Designing a nanobody against a Paenibacillus phosphopantetheine-binding protein

How does a binder cover a greasy helix when carboxylates lie right beside it? Hydrocarbon side chains favor burial, while charged groups need water or a polar partner. This site on a phosphopantetheine-binding protein from Paenibacillus presents both, as a largely hydrophobic helix face next to an acidic loop.

Target sequence: MNRDQCKQQLLEVMRTKLNLHHIERLEEKMHLQEELRIDSVTLIQLLVYIELEMGYEVPDEDIEPSTFKTVEGLIDFIATLERNDLHQVSVQSNTEDKQ

Starting nanobody: EVQLVESGGGLVQAGDSLRLSCTASGRRYSNKNKAWFRQAPGKEREFVSVIRMKKGTTDYADSVRGRFSISADSAKNTVYLQMNSLKPEDTAVYYCAVVAFDVPYLSQVEAAVSHWGQGTQVTVSS

Structure prediction before any mutation:
């Protein structure tokens, strides 16, 4: 995954879906709460949009918003996620899925 | 991509019971947590109940605890809300929801909703 593309997609979601118009650019060292003023409710909503708009599968286990402190940490988290089928048209299932 | 269809609403008298159903299209979100919310006229939407599909646990708003019960039938991709001892204060549009992931507090569940149903009206006359 390209970190610059992820950062650009995050900025788009923040501005267009969460109406965070005060955010004009993202740098990885920026703090989500203290600098970008993203509170815990908004961060939860951002994670929902990471799944719905950016095409990642966010785990449905306990998500603790306070563990996400910086843009870097959020991008690192996104890098661990699987892509959903809607964004991987050219990738086919290789074999049977035992899940 | 997923559609949630609620059914089972209607007009009942105080003290009656009613069972709501919510069926999801497709199996993609079958293991996601499911929740019921309600909105009375002129009021903000409020949390009613959540079922954590993988954990098998449930939780309820204090106003309905002991009277309402949430359950699921995974084979039918359906979630139910059994509502007993209904009161006029329970009058609302009831919404089924897919919750994208667990959150620490019930007050945060609505923020984690990824998909909403269209709602079903429950009216409880005195």
């Amino acid at each position: 995954m390209n970190r610059d593309q992820c950062k650009q997609q995050l900025l788009e979601v923040m501005r267009t879906k969460l109406n965070l118009h005060h955010i004009e650019r993202l740098e990885e060292k920026m703090h989500l709460q203290e600098e970008l003023r993203i509170d815990s409710v908004t961060l939860i909503q951002l994670l929902v949009y990471i799944e719905l708009e950016m095409g990642y599968e966010v785990p449905d286990e306990d998500i603790e918003p306070s563990t996400f402190k910086t843009v870097e940490g959020l991008i690192d988290f996104i890098a661990t996620l699987e892509r959903n089928d809607l964004h991987q048209v050219s990738v086919q299932s290789n074999t049977e899925d035992k899940q | 991509e997923v559609q949630l269809v609620e059914s089972g609403g209607g007009l009942v008298q105080a003290g009656d019971s009613l069972r709501l159903s919510c069926t999801a299209s497709g199996r993609r979100y079958s293991n996601k947590n499911k929740a019921w919310f309600r909105q009375a006229p002129g009021k903000e939407r409020e949390f009613v109940s959540v079922i954590r599909m993988k954990k098998g646990t449930t939780d309820y708003a204090d106003s309905v605890r002991g009277r309402f019960s949430i359950s699921a039938d995974s084979a039918k991709n359906t979630v139910y809300l059994q509502m007993n001892s209904l009161k006029p204060e329970d009058t609302a549009v009831y919404y089924c929801a897919v919750v994208a992931f667990d959150v620490p507090y019930l007050s945060q569940v609505e923020a984690a909703v990824s998909h909403w149903g269209q709602g079903t009206q429950v009216t409880v006359s005195s």

Every structure and binding effect described here is predicted by computation, not measured. Numbering is sequential along each chain and follows no antibody scheme. Target residues are labelled as such, and all others belong to the nanobody. Each candidate is built from and compared with the incumbent, the best design so far, and its edits carry forward only if it ranks better.

1. What does p.Ala111Met do in CDR3, where alanine rests against target Ile44? Prediction: The edit is severely damaging. Methionine keeps that contact and reaches target Val41, so lost contacts do not explain the result. The space may suit only a small side chain.

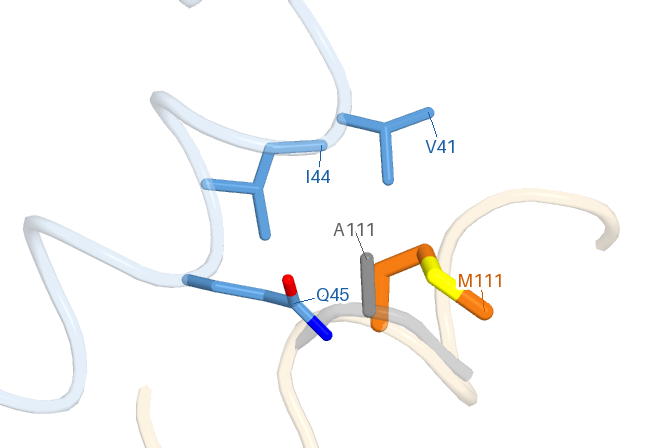
The p.Ala111Met edit beside target Val41, Ile44 and Gln45, with the old side chain gray, the new one orange and target residues blue. The close-ups each come from a single predicted structure, whose polar contacts are dashed; the text goes by what most predictions agree on, which may be fewer bonds.

2. How does p.Arg28Asp fare with p.Asp102Gln? In CDR1, Arg28 grazes target Asn84, Asp85 and Leu86. In CDR3, Asp102 forms backbone hydrogen bonds with target Asp60 and Ile63 and lies against target Glu61 and the like-charged Asp62. Prediction: The pair is tolerated, ranking about level, and the incumbent stays. Asp28 makes no lasting contact, and both Gln102's backbone bond and Lys54's salt bridge to target Asp60 are absent. Reduced repulsion may offset these losses.

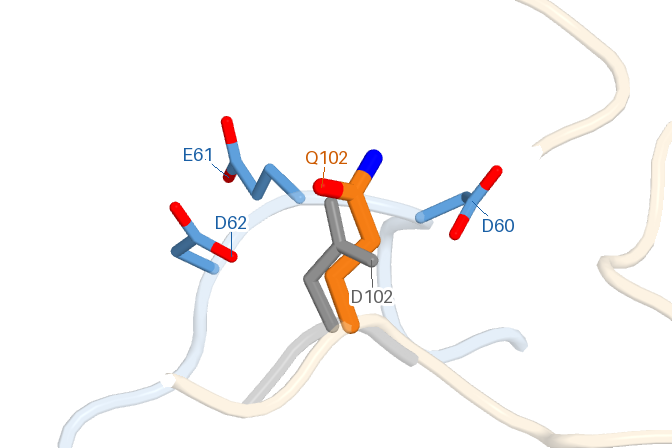
The p.Asp102Gln edit beside target Asp60, Glu61 and Asp62.

3. What follows from p.Arg28Leu with p.Phe101Glu? Arg28 is peripheral, while CDR3's Phe101 nestles among target Ile44, Leu47, Val48, Val58, Asp60 and Ile63. Prediction: The candidate ranks far worse. It cannot be placed reliably on the target. A carboxylate in a hydrophobic pocket is the likelier cause, although the edits are not separated.

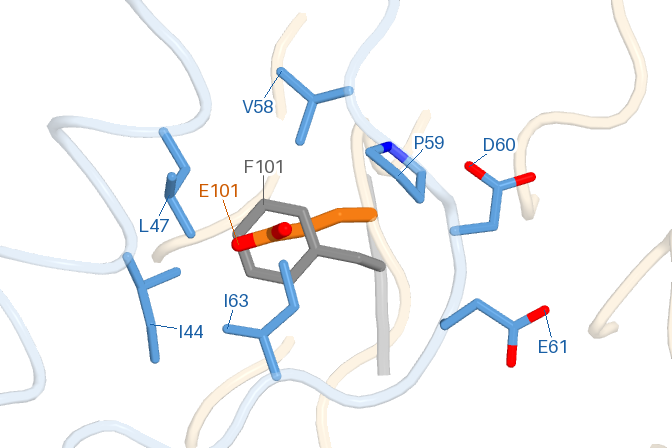
The p.Phe101Glu edit with target residues including Ile44, Leu47, Val58 and Ile63.

4. What if p.Asp102Ala accompanies p.Ser114Tyr? Asp102 runs along the acidic loop, and CDR3's Ser114 touches target Leu52. Prediction: Together they are damaging. Ala102 still bonds through its backbone and Tyr114 adds target Val48, but Lys54 and Phe101 lose contact with target Asp60. With salt bridges also forming elsewhere, the contacts offer no clear cause.

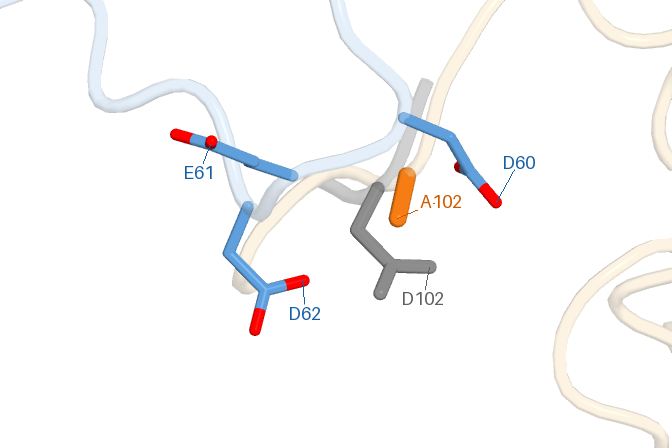
The p.Asp102Ala edit near target Asp60, Glu61 and Asp62.

5. How do p.Arg28Gln and p.Ala111Leu compare with the incumbent, whose Arg28 skims target Leu86 and whose Ala111 meets target Ile44? Prediction: They rank far worse. Gln28 settles against target Leu86 and Leu111 adds target Val41, while Val103 loses target Ile44. As in candidate 1, bulk at 111 may disturb how CDR3 sits on the helix.

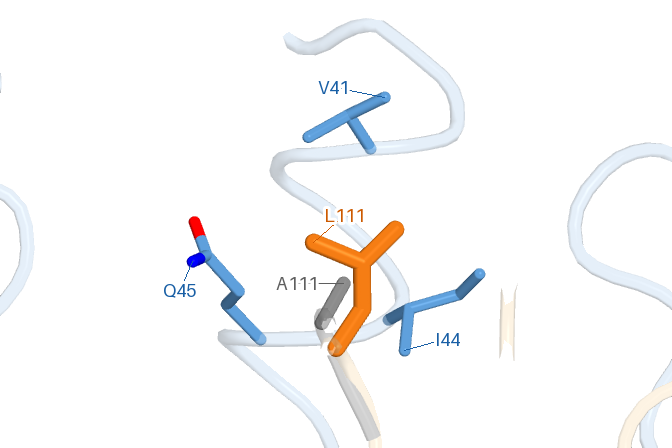
The p.Ala111Leu edit beside target Val41, Ile44 and Gln45.

6. Does p.Asp102Glu matter, lengthening an acid whose backbone pairs with target Asp60 and Ile63? Prediction: The edit is tolerated, with essentially no change in rank, and is not kept. Glutamate preserves the backbone bonds and remains close to the like charge of target Asp62, which probably explains the similar result.

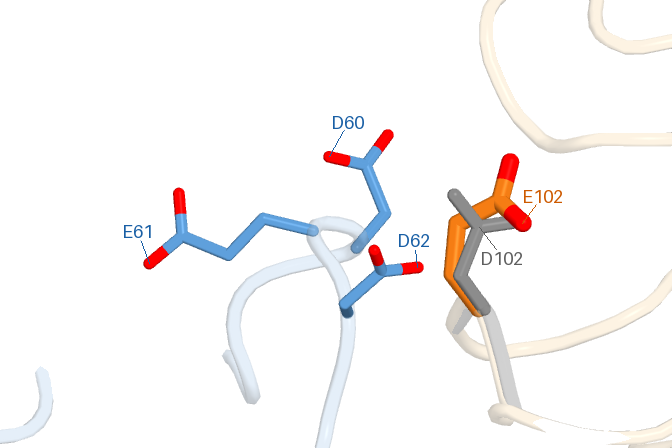
The p.Asp102Glu edit alongside target Asp60, Glu61 and Asp62.

7. What happens with p.Val103Arg and p.Gln108Ile, at CDR3 positions that both touch target Ile44? Prediction: The combination is severely damaging. No dependable arrangement of the complex emerges. A long, charged arginine may be a poor neighbor for isoleucine, but either edit could be responsible.

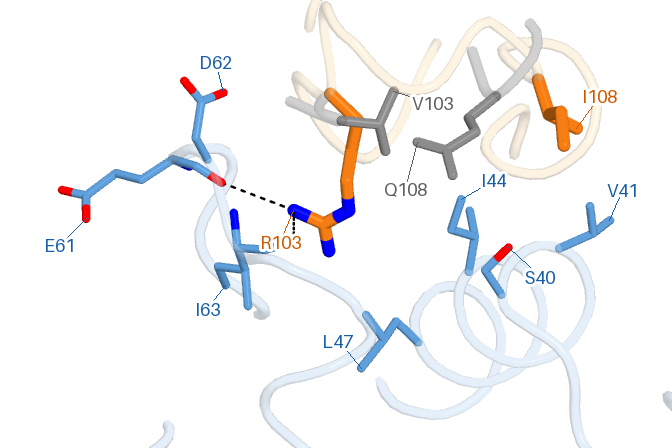
The p.Val103Arg and p.Gln108Ile edits with target residues including Val41, Ile44 and Ile63.

8. Where does p.Lys32Arg with p.Phe101Val rank? CDR1's Lys32 forms a salt bridge with target Glu51, and Phe101 fills the pocket between helix and loop. Prediction: It ranks worse. Arg32 keeps the bridge and bonds to the backbone of target Val58. Val101 no longer reaches target Ile44, Val58 or Asp60, suggesting an underfilled pocket.

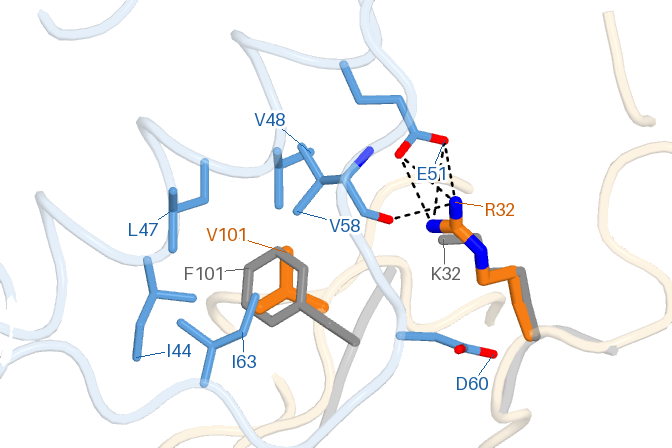
The p.Phe101Val and p.Lys32Arg edits with target residues including Leu47, Glu51, Val58 and Ile63.

9. What does p.Lys32Arg do alone, replacing the lysine paired with target Glu51? Prediction: The edit is advantageous, and this candidate becomes the incumbent. Arginine retains the salt bridge, hydrogen-bonds to the backbone of target Val58 and leans on target Asp60. Its broad guanidinium group probably serves helix and loop at once. This also points to Val101 as the liability in candidate 8.

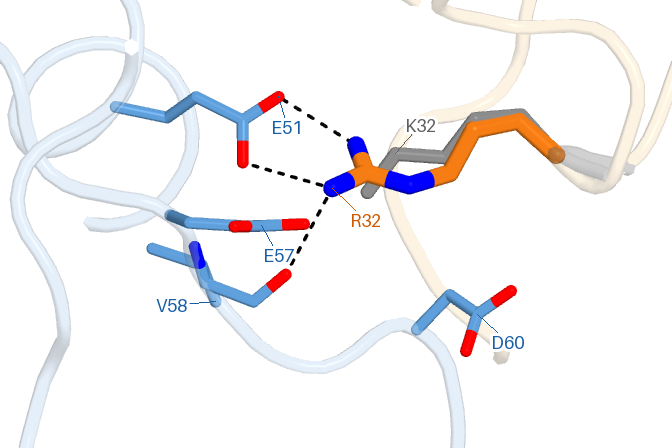
The p.Lys32Arg edit among target Glu51, Glu57, Val58 and Asp60.

10. What comes of p.Phe101Glu with p.Asp102His? Phe101 occupies the hydrophobic pocket, and Asp102 shares a backbone bond with target Asp60. Prediction: This candidate ranks far worse. Its position on the target is uncertain, as in candidate 3. The shared Glu101 is the main suspect, since burying a charge near other acids is costly.

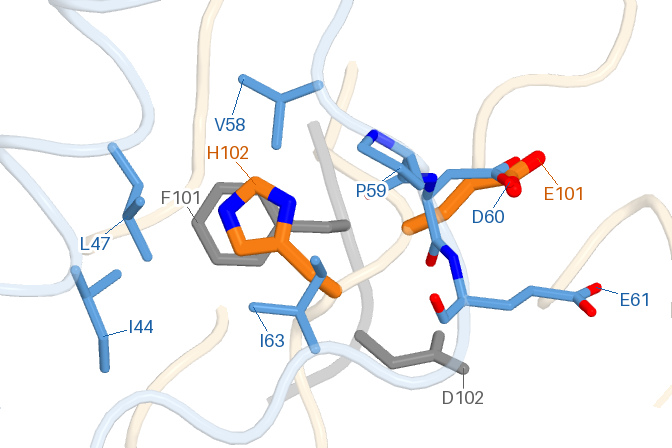
The p.Phe101Glu and p.Asp102His variant laid onto the earlier design's pose, near target residues including Ile44, Leu47, Asp60 and Ile63.

11. How does p.Tyr29Phe fare with p.Ala100Asn? CDR1's Tyr29 lies against target Leu86, and CDR3's Ala100 just brushes target Val48 and Asp60. Prediction: The pair is strongly damaging. Phe29 has no stable partner, and Asn100 only skims target Val48, Glu51 and Asp60. Losing the hydroxyl or partly burying an unpaired amide could each contribute.

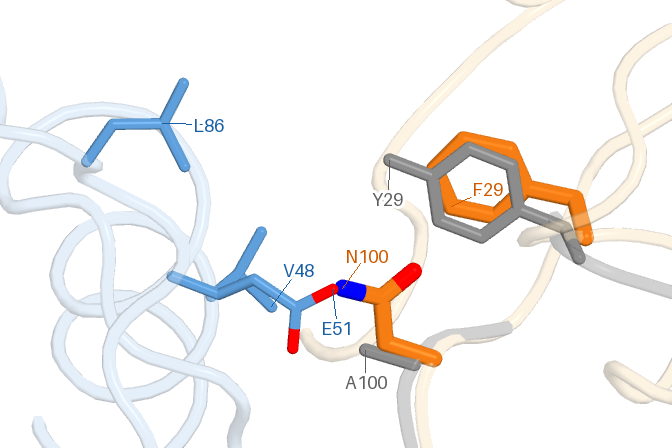
The p.Ala100Asn and p.Tyr29Phe edits with target Val48, Glu51 and Leu86.

12. What about p.Arg32Gly with p.Ala100Leu? Arg32 engages target Glu51, Val58 and Asp60, while Ala100 hardly reaches the surface. Prediction: The candidate ranks better and becomes the incumbent. Gly32 gives up those contacts, but Leu100 presses against target Val48 and Glu51. Target Glu51 also gains a salt bridge from Arg28 and a hydrogen bond from Tyr29. Added hydrophobic burial and a rearranged CDR1 may both help, so neither edit earns sole credit.

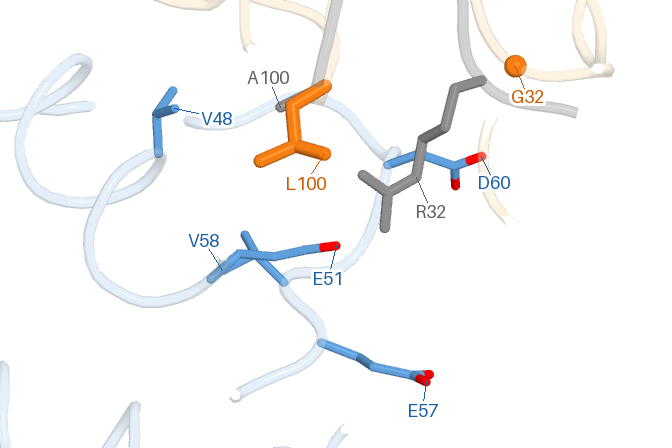
The p.Ala100Leu and p.Arg32Gly edits with target Val48, Glu51, Glu57, Val58 and Asp60.

13. How does this incumbent respond to p.Phe101Val, where the ring contacts target Ile44, Leu47, Val48, Val58, Asp60 and Ile63? Prediction: The damage is large. Valine touches only target Leu47 and Pro65, and Asp102 loses its backbone bond to target Asp60. The ring apparently both fills the pocket and positions its neighbors.

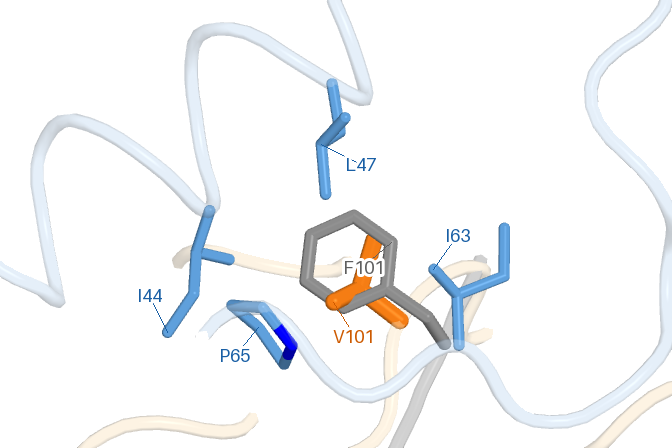
The p.Phe101Val edit, with the old binder laid onto the new pose, near target Ile44, Leu47, Ile63 and Pro65.

14. What results from p.Leu100Phe with p.Pro104Val? Leu100 meets target Val48 and Glu51, and CDR3's Pro104 rests on target Pro65. Prediction: The pair ranks far worse. Phe100 reaches target Leu52 as Ser114 loses it, Val104 has no persistent contact, and Asp102's backbone bond to target Asp60 disappears. Crowding by the ring or loss of proline's rigidity could be responsible.

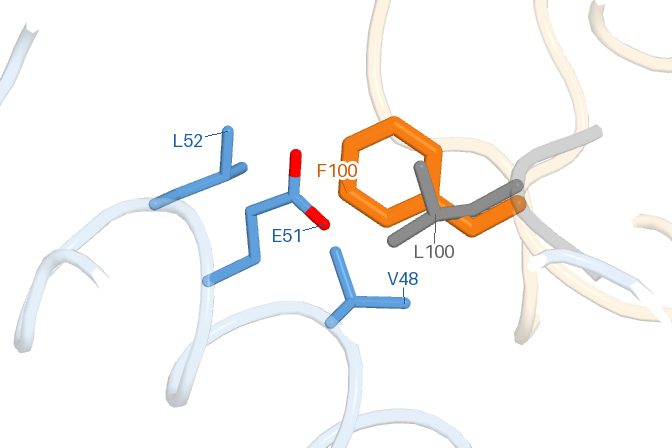
The p.Leu100Phe edit beside target Val48, Glu51 and Leu52.

15. What is the effect of p.Lys55Asp in CDR2, where lysine forms a salt bridge with target Asp62? Prediction: The edit is damaging. Aspartate finds no lasting partner. The likely reason is electrostatic, as an attraction to the acidic loop gives way to a like charge.

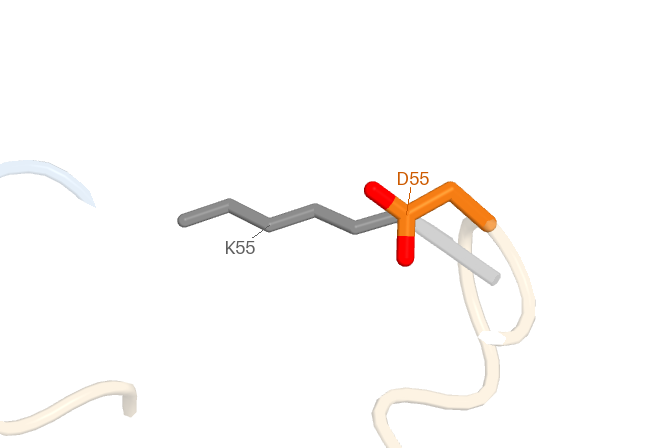
The p.Lys55Asp edit, with the old binder laid onto the new pose and no target residue close enough to draw.

16. Where do p.Arg28Phe and p.Asp102Leu lead? Arg28 now bridges to target Glu51 and Glu57 and bonds to the backbone of target Val58. Asp102 pairs its backbone with target Asp60 and Ile63. Prediction: The candidate ranks worse. Phe28 lies against target Asn84 and Leu86, Leu102's backbone pairs with target Glu61 and Ile63, and Lys55 loses target Asp62. The missing salt bridges plausibly outweigh any relief from removing an acid.

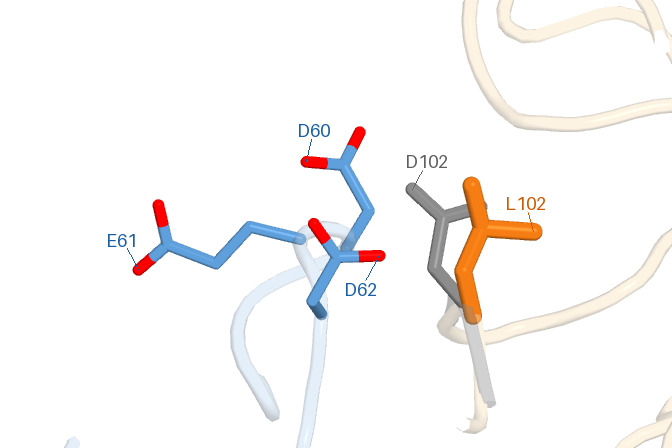
The p.Asp102Leu edit near target Asp60, Glu61 and Asp62.

17. How does p.Asp102Phe fare with p.Val109Leu? Asp102 bonds to the loop's backbone close to target Asp62, while CDR3's Val109 makes no consistent target contact. Prediction: The pair is advantageous and is carried forward. Phe102's backbone pairs with target Glu61 and Ile63, and Leu109 stays off the interface. Tyr29 gains target Leu52, Asn33 gains target Asp60 and Gln108 gains target Val41, though Lys54 and Phe101 lose target Asp60. Removing repulsion may help, but other candidates with a neutral residue at 102 bring no gain, so loop shape or Leu109 may matter too.

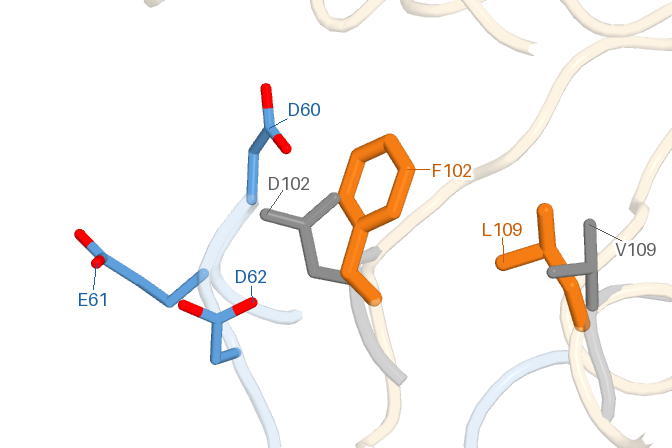
The p.Asp102Phe and p.Val109Leu edits with target Asp60, Glu61 and Asp62.

Candidate 17 is the best design overall, ranking far better than the start, with a confidently predicted interface. Relative to the start, it carries p.Lys32Gly, p.Ala100Leu, p.Asp102Phe and p.Val109Leu.

Final nanobody: EVQLVESGGGLVQAGDSLRLSCTASGRRYSNGNKAWFRQAPGKEREFVSVIRMKKGTTDYADSVRGRFSISADSAKNTVYLQMNSLKPEDTAVYYCAVVLFFVPYLSQLEAAVSHWGQGTQVTVSS

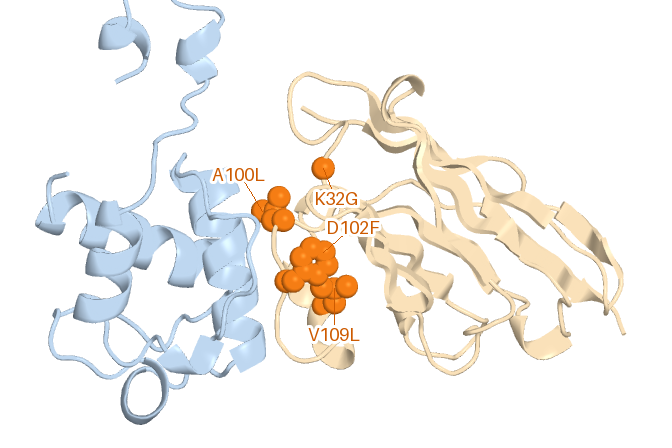
The whole final complex, with the target pale blue, the binder pale orange and side chains that differ from the start as orange spheres.

What does this target want from a binder? The predictions favor a hydrophobic CDR3 core, with the large ring of Phe101 among target Ile44, Leu47, Val48, Val58 and Ile63. Leu100, introduced with Gly32, covers target Val48, while Val103, Gln108 and a small Ala111 surround target Ile44. Position 102 holds the loop through its backbone, and its side chain can vary, with phenylalanine favored in company with Leu109.

Around that core, the predictions favor positive charges and hydrogen-bond donors: Arg28 and Tyr29 for target Glu51, Asn33 for target Asp60, and Lys54 and Arg52 for target Glu61 and Asp62. They argue against a small or acidic residue at 101, bulk at 111 and an acid at 55. Replacing Tyr29, Val103, Pro104, Gln108 or Ser114 also looks risky, though that evidence comes only from paired edits.